The binder covered a helical face of an Hpt domain protein from Rhodobacterales, a surface where hydrophobic side chains lay among acidic and polar ones. No binding was measured: the structures and every effect described here were model predictions.

Target sequence: MIDWQQVTTLRDDVGPEDFDEIVARFLQEANETTRKLAAACDPHRLEEDLHSLKGNALNLGFSALSDLCQRGEISAAGGTLDPDDLGQILSCYDASRQSFLDWYGASGAAQTEF

Starting nanobody: QVQLVESGGGLVQAGGSLRLSCAASGRTSDIYIVGWFRQAPGKEREFVAAIDFPLEKTYYADSVKGRFTISRDNAKNTVYLQMNSLKPEDTAVYYCAASTRYTRRVRPPEEYNYWGQGTQVTVSS

Predicted structure:
């Protein structure tokens, strides 16, 4: 679900203060994108929104989510993404986010509101 | 995909100023880092400056610190390199580059996956 080696590599690369800021930024963007996807207000933006979520997933090490977003992006480009596939993507984000935040709080990282 | 187009190069006398622009198009929301690099004839491409979009941090090569300023347009599709107090050794082709993967390693050119065509800057003595 999460590539913990990538997550710890990012934390080590940027240092603790910058890691907290980057995590907050990427989760904030992912939360906004998933709200747009769940609202399903503009099917013409579906491919672009899935592409954006894939980018956030890759940066946060959400490997299961990034794989689903890539398949979903391809399906959306072909007009073949169904509601079950989208629901699976949104559920995967919620699970990945919770797993990440459980780790983030337990690791002694600085507490930030997400 | 992302496309980058540089502009603003030209001929200028030593001590003069130029402002380079890097206009991005395509999937510009994918861009996390924009860097400026330069290459003089017979030399390797060298890092000049970079801006980290999420942290809004700027980075400069020692040779340009205090003379060059990298900045980002509020529209988020254009990055600028203000070059002041230009020297003949600043003569080079200047390249804009973008990374669509987040990394703090902004100096290696290998970290950048999109590149512009380059713009010539010539500083005469």
């Amino acid at each position: 679900m999460i590539d913990w080696q990538q997550v710890t590599t990012l934390r080590d690369d940027v240092g603790p203060e910058d890691f907290d800021e980057i995590v907050a930024r990427f989760l904030q963007e992912a939360n906004e994108t998933t709200r747009k996807l769940a609202a399903a207000c503009d099917p013409h933006r579906l491919e672009e929104d899935l592409h954006s979520l894939k980018g956030n997933a890759l940066n946060l090490g959400f490997s299961a989510l990034s794989d689903l977003c890539q398949r979903g992006e391809i399906s959306a480009a072909g007009g073949t993404l169904d509601p079950d596939d989208l629901g699976q993507i949104l559920s995967c984000y919620d699970a990945s986010r919770q797993s990440f935040l459980d780790w983030y709080g337990a690791s002694g990282a600085a507490q930030t509101e997400f | 995909q992302v496309q980058l187009v540089e502009s603003g190069g030209g001929l200028v006398q030593a001590g003069g100023s130029l402002r380079l622009s890097c206009a991005a198009s395509g999937r510009t929301s994918d861009i996390y880092i924009v860097g400026w690099f330069r290459q003089a004839p017979g030399k390797e491409r060298e890092f000049v400056a970079a801006i980290d979009f999420p942290l809004e941090k700027t980075y400069y090569a020692d040779s340009v610190k205090g003379r060059f300023t990298i900045s980002r347009d509020n529209a988020k599709n254009t990055v600028y390199l203000q070059m002041n107090s230009l020297k003949p050794e600043d003569t080079a082709v200047y390249y804009c580059a973008a990374s669509t993967r987040y990394t703090r390693r902004v100096r290696p050119p290998e970290e950048y996956n999109y590149w512009g065509q380059g713009t010539q800057v010539t500083v005469s003595s």

Residues are numbered sequentially along each chain, not by an antibody scheme. At the outset, the binder's CDR1 loop reached target H51 and N59, CDR2 lay along target D18 to R25, and CDR3 covered target L10, V14, I22 and F26. Every change was made in the binder, and each mutant was compared with the parent sequence, the best design up to that point.

## Mutant 1: D30S, F53I and R104W

D30S, F53I and R104W were together predicted to weaken binding. In the parent sequence, D30 hydrogen-bonded to target H51, R104 formed a salt bridge with target D18, and F53 had no stable partner. Removing two charged contacts may have mattered, but the mutant could not be placed reliably on the target. It was discarded.

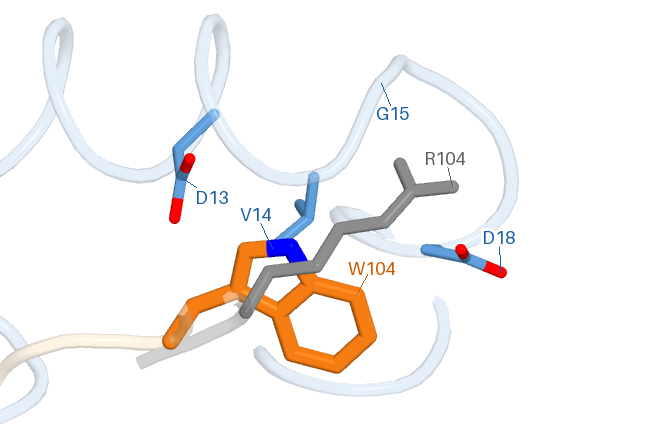
R104W, overlaid on the parent's pose near target D13, V14 and D18, with the old side chain gray, the new one orange and target residues blue. Only one of the repeated predictions is pictured each time, with dashes for its possible hydrogen bonds; the text counts only contacts that most of the models share.

## Mutant 2: P54L and T100V

With P54L in CDR2 and T100V in CDR3, computed binding went up. Proline had rested against target I22. Leucine also reached target R25 and F26, retaining the backbone hydrogen bond to R25, while V100 only grazed target N59. Broader hydrophobic contact was a plausible cause, although CDR3 also gained hydrogen bonds to target Q6, D13 and V14. Both changes were carried forward.

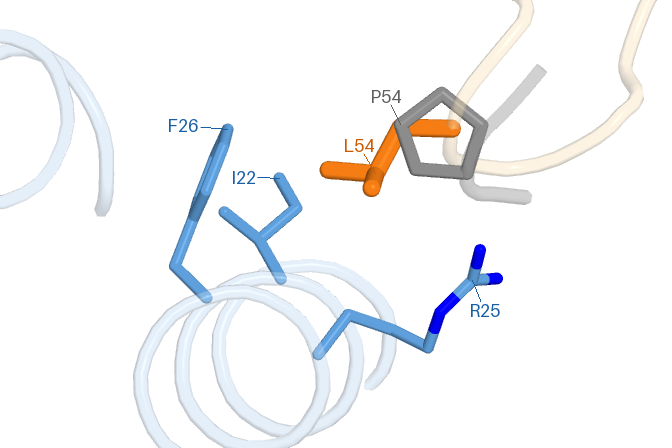
P54L beside target I22, R25 and F26.

## Mutant 3: R27G and L55N

Combining R27G with L55N was predicted to destabilize the complex severely. R27 had lain against target H51 and paired with target E73, while L55 had covered target D18, E21 and I22. Glycine offered no side chain to replace those of arginine's contacts, but without a dependable pose neither change could be singled out. Both were dropped.

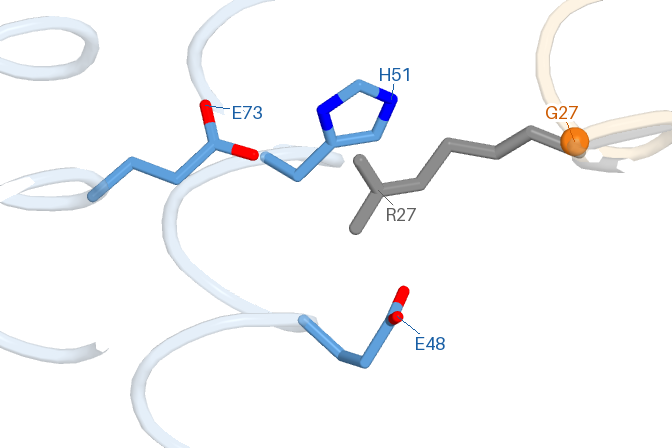
R27G, overlaid on the parent's pose near target E48, H51 and E73.

## Mutant 4: Y102W and T103F

The Y102W and T103F mutant underperformed in silico. Y102 had nestled among target L10, I22, F26 and N59, with T103 brushing L10. Two larger side chains may have crowded this patch, though the mutant's placement was too uncertain to tell. The parent sequence stayed.

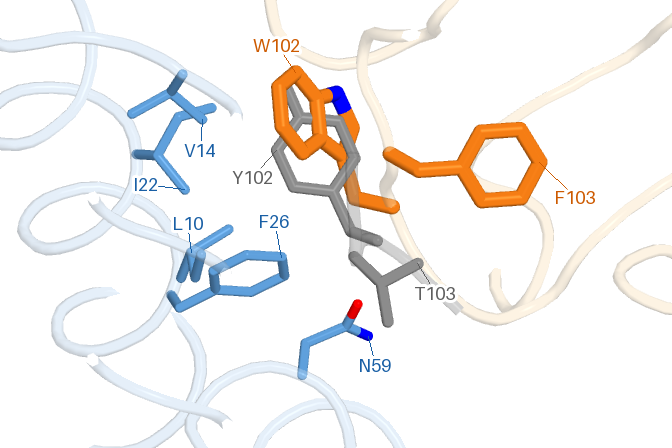
Y102W and T103F near target L10, V14, I22, F26 and N59.

## Mutant 5: L54V and R104K

L54V with R104K left computed binding essentially unchanged. Valine still met target R25 and F26 but lost target I22 and the backbone hydrogen bond. Lysine lay against target V14 and paired with target D18, where arginine had been making only glancing contacts. The changes may have been individually tolerated or may have offset each other, and neither was kept.

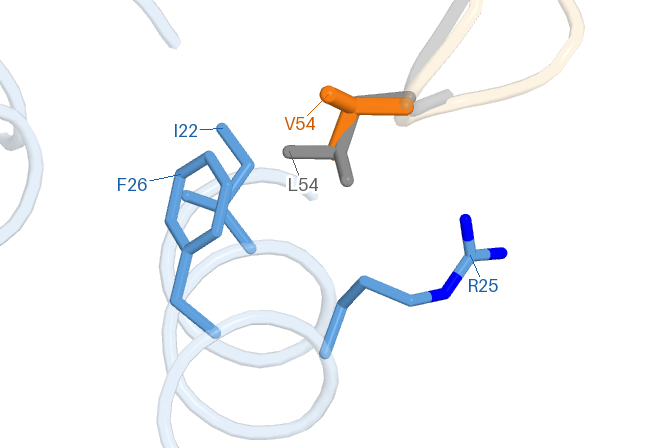
L54V beside target I22, R25 and F26.

## Mutant 6: T103S

T103S alone was predicted to strengthen binding. Threonine had skimmed target L10, and serine, one methyl group smaller, skimmed both L10 and target V14. Binder R105 lost a backbone hydrogen bond to target D13, so the contacts gave no clear explanation for the gain. This mutant became the parent sequence.

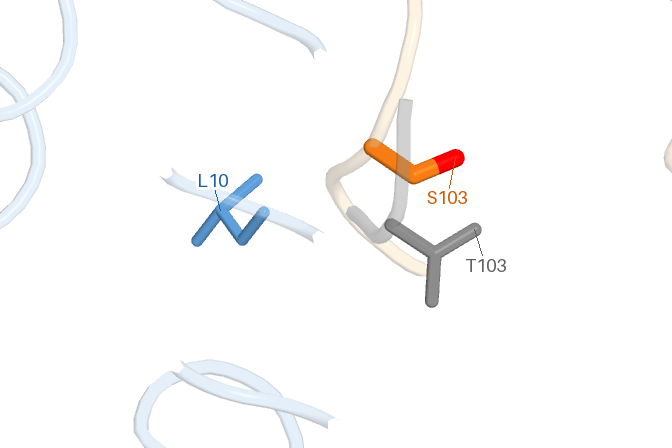
T103S near target L10.

## Mutant 7: L55R and K57Y

After L55R and K57Y, the modelled interaction got much weaker. Arginine replaced leucine's nonpolar contact with target D18 by salt bridges to D18 and E21, while tyrosine gave up lysine's bridge to D18. Elsewhere, Y102 lost target L10 and R27 lost its bonds to target H51 and E73. The new charge pairs apparently could not compensate for the disturbance, and the mutant was rejected.

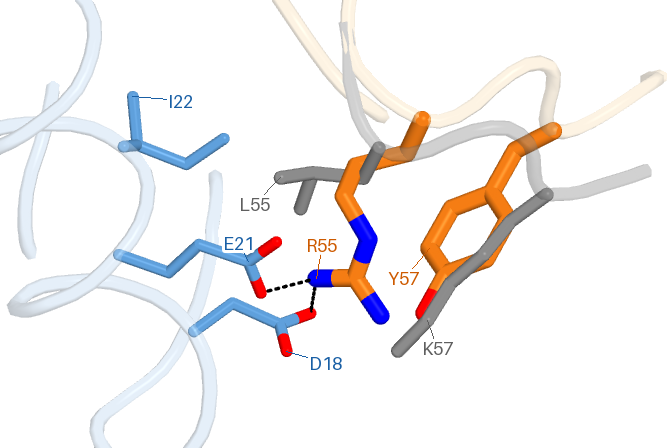
L55R and K57Y facing target D18, E21 and I22.

## Mutant 8: R104M

Computed binding fell sharply with R104M. Arginine had rested against target D13, whereas methionine turned to target V14, and neighboring binder R105 lost both V14 and its salt bridge to target D18. Since lysine had been tolerated in mutant 5, this acidic region probably favored a positive charge at position 104. Arginine stayed.

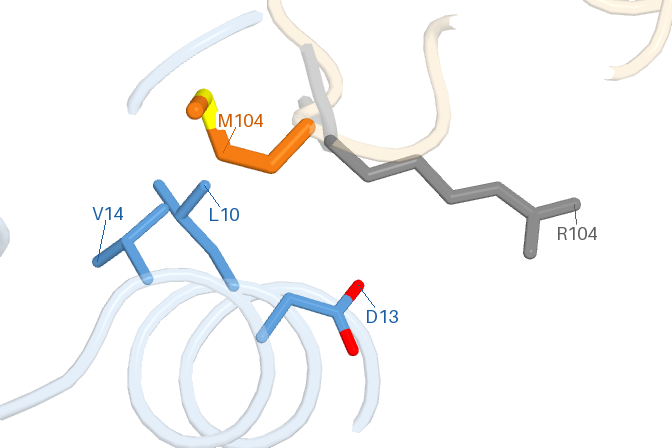
R104M near target L10, D13 and V14.

## Mutant 9: L54P and V106R

The reversion L54P, joined by V106R, underperformed by a wide margin in silico. Proline touched target I22 and F26 but lost leucine's contacts with target R25. R106 merely brushed target V14, where valine had made no lasting contact, and R105 again lost V14 and target D18. Either loop could have been responsible, and neither change survived.

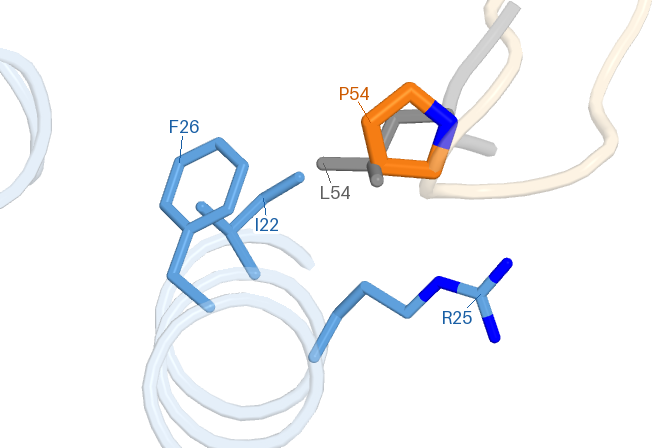
L54P beside target I22, R25 and F26.

## Mutant 10: R27L and V34T

R27L and V34T were predicted to stabilize the complex. Leucine surrendered the salt bridge to target E73 but lay against target E47, E48 and H51, with a backbone hydrogen bond to H51. Position 34 had no steady target contact in either form. Binder S29 and Y32 gained hydrogen bonds to target S52 and N56, respectively, suggesting that a closer CDR1 fit outweighed the lost charge pair. Both changes entered the parent sequence.

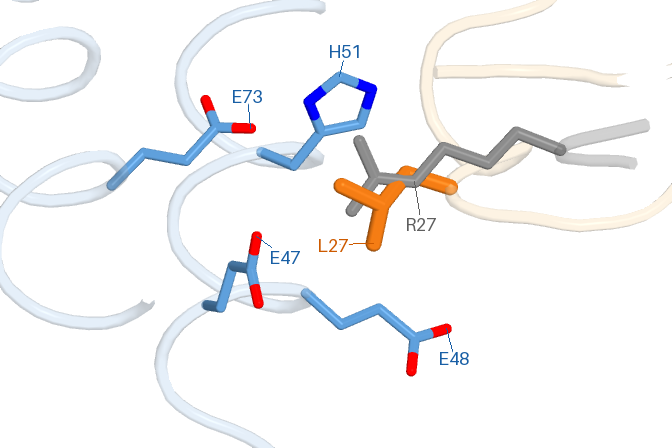
R27L among target E47, E48, H51 and E73.

## Mutant 11: V100S, Y102F and S103D

V100S, Y102F and S103D were predicted to weaken binding greatly. Positions 100 and 102 kept their backbone hydrogen bonds to target N59, although phenylalanine lost tyrosine's contact with target V14. S103 had hydrogen-bonded to target D13, and aspartate now placed a negative charge beside that carboxylate. Repulsion was a likely contributor, though it was not tested alone. All three changes were discarded.

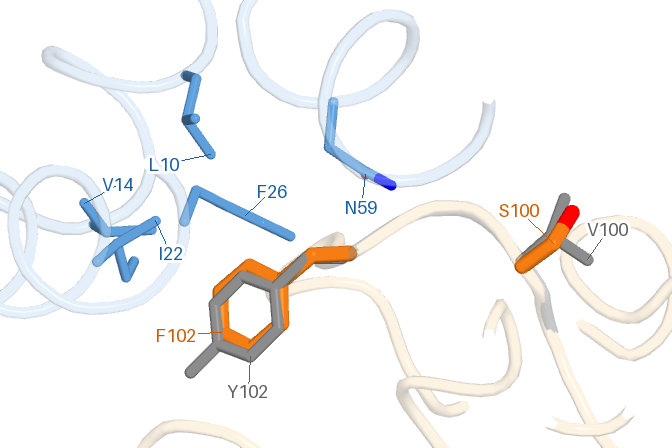
Y102F and V100S near target L10, V14, I22, F26 and N59.

## Mutant 12: Y32N and R101Q

The modelled interaction got weaker with Y32N and R101Q. Tyrosine had spanned target F26, G55 and N59 and hydrogen-bonded to target N56, but the shorter asparagine retained only F26. Position 101 made just fleeting contacts before and after, so the missing ring seemed the likelier cause. The parent sequence was retained.

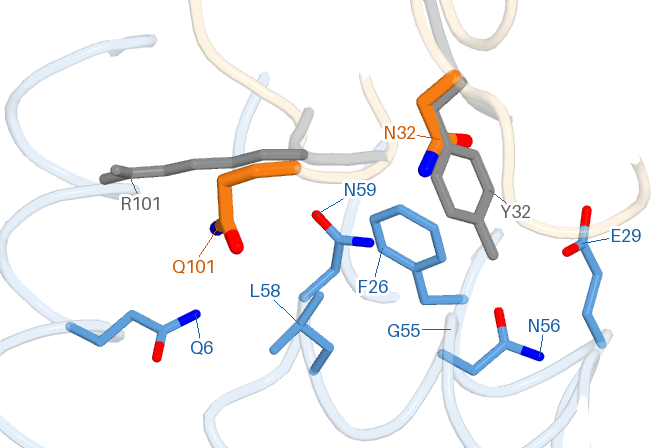
Y32N and R101Q near target Q6, F26, G55, N56 and N59.

## Mutant 13: D30Y, K57H and R105K

D30Y, K57H and R105K together drove computed binding far down. Y30 lay against target H51 and G55 without aspartate's hydrogen bond to H51, and binder L27 lost its own bond to that histidine. H57 lacked lysine's salt bridge to target D18, while position 105 still only grazed target D13. The lost polar contacts probably contributed, and the mutant was set aside.

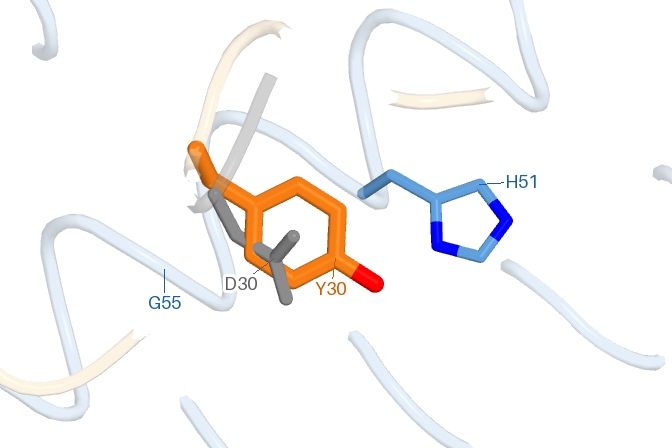
D30Y beside target H51 and G55.

## Mutant 14: L54T

On its own, L54T was predicted to destabilize the complex markedly. Threonine touched target I22, R25 and F26 but lost leucine's backbone hydrogen bond to R25, and binder V100 lost its bond to target N59. The similarly shaped valine had also lacked the R25 bond in mutant 5 with no net cost, so a polar hydroxyl near this hydrophobic patch was perhaps the problem. Leucine was kept.

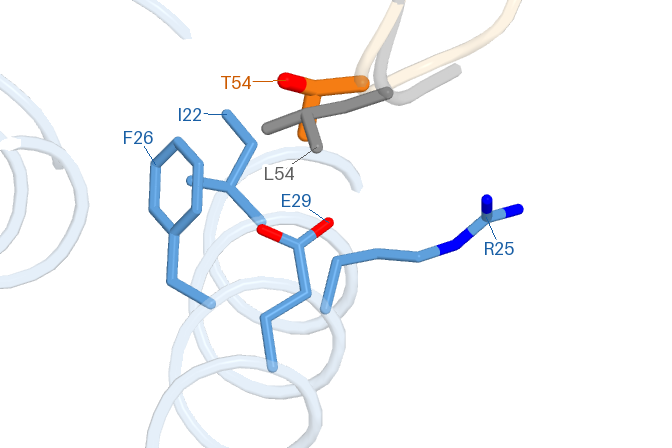
L54T near target I22, R25, F26 and E29.

## Mutant 15: Y32N and S103G

Pairing Y32N with S103G gave a mutant that underperformed badly in silico. Asparagine again kept only target F26 of tyrosine's partners. Glycine lost serine's hydrogen bond to target D13, and binder R104 lost its backbone bond to D13 too. The larger drop than in mutant 12 hinted that serine helped hold CDR3 in place. Neither change was adopted.

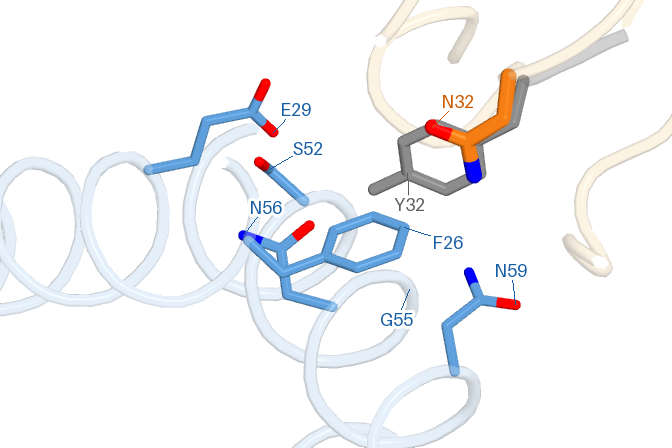
Y32N near target F26, G55, N56 and N59.

## Mutant 16: L55S, P108L and E111K

With L55S, P108L and E111K, the modelled interaction got stronger. Serine made only light contact where leucine had covered target E21 and I22, and position 108 remained without a steady partner. E111 had also lacked one, but lysine formed a salt bridge with target D13. That charge reversal plausibly helped, as did new CDR1 hydrogen bonds to the backbone of target E48, G55 and N56, even though K57 lost its bridge to target D18. All three changes were carried forward.

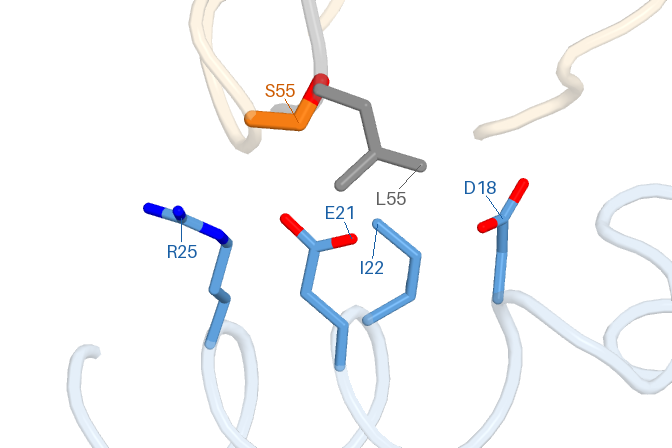
L55S facing target D18, E21, I22 and R25.

## Mutant 17: R105N

R105N made no appreciable difference to computed binding. Arginine's salt bridge with target D13 gave way to a marginal contact. With binder K111 available to the same aspartate, the bridge may have been redundant. The parent sequence stayed.

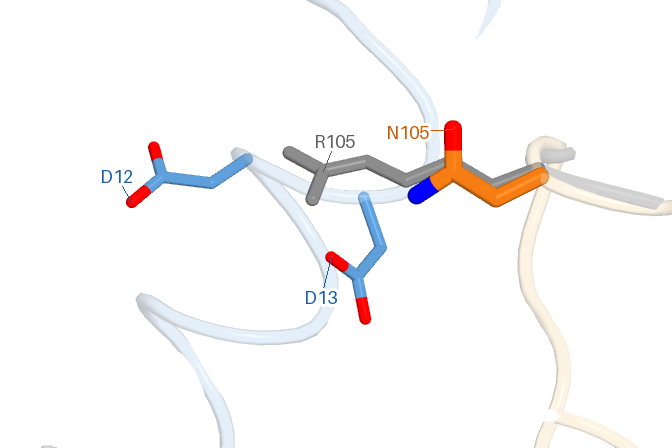
R105N near target D12 and D13.

## Mutant 18: L54G

Computed binding dropped steeply with L54G. Leucine had lain across target R25 and F26 and made a backbone hydrogen bond to R25, whereas glycine scarcely reached R25. Binder D52 gained a salt bridge there, but Y102 lost target L10 and R104 lost its bonds to target D13 and E21. Leucine's nonpolar bulk appeared to support the wider interface, and it was retained.

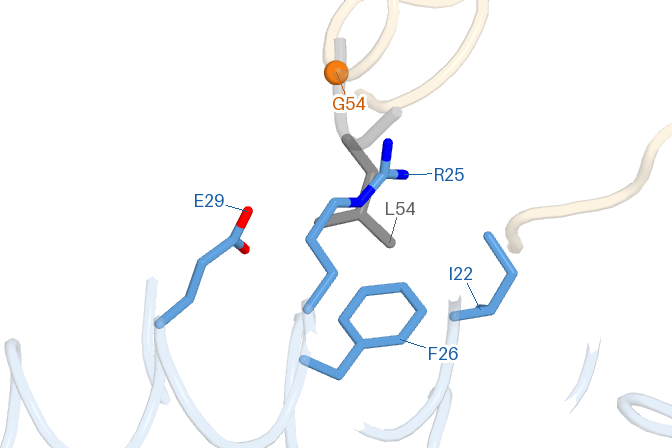
L54G near target I22, R25, F26 and E29.

## What the predictions favored

Mutant 16 was the best design overall, with a confidently modelled interface and predicted binding far stronger than at the start. It carried R27L, V34T, P54L, L55S, T100V, T103S, P108L and E111K.

Final nanobody: QVQLVESGGGLVQAGGSLRLSCAASGLTSDIYITGWFRQAPGKEREFVAAIDFLSEKTYYADSVKGRFTISRDNAKNTVYLQMNSLKPEDTAVYYCAASVRYSRRVRLPEKYNYWGQGTQVTVSS

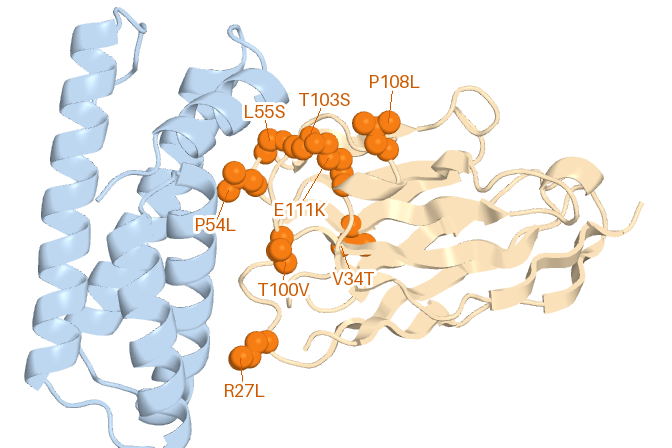
The final complex, with the target pale blue, the binder pale orange and side chains that differ from the start as orange spheres.

Around target F26, the predictions favored hydrophobic coverage: binder L54 beside target R25, Y102 across target L10, V14 and I22, and Y32 reaching to target G55 and N56. Backbone hydrogen bonds from binder positions 100 and 102 held target N59. At target H51, the preferred design combined a nonpolar L27 with a hydrogen-bonding D30, supported by S29 against target E48 and S52.

Along the target's acidic D13, D18 and E21, the predictions favored a positive side chain at binder position 104 and a small hydroxyl-bearing one at 103. K111 added a salt bridge, while the one from R105 was dispensable.

Single changes argued against glycine or threonine at binder position 54 and methionine at 104. Combined changes argued more tentatively against shortening Y32, replacing D30, enlarging positions 102 and 103, or putting a negative charge beside target D13. Added salt bridges did not secure a predicted gain when the surrounding contacts were lost.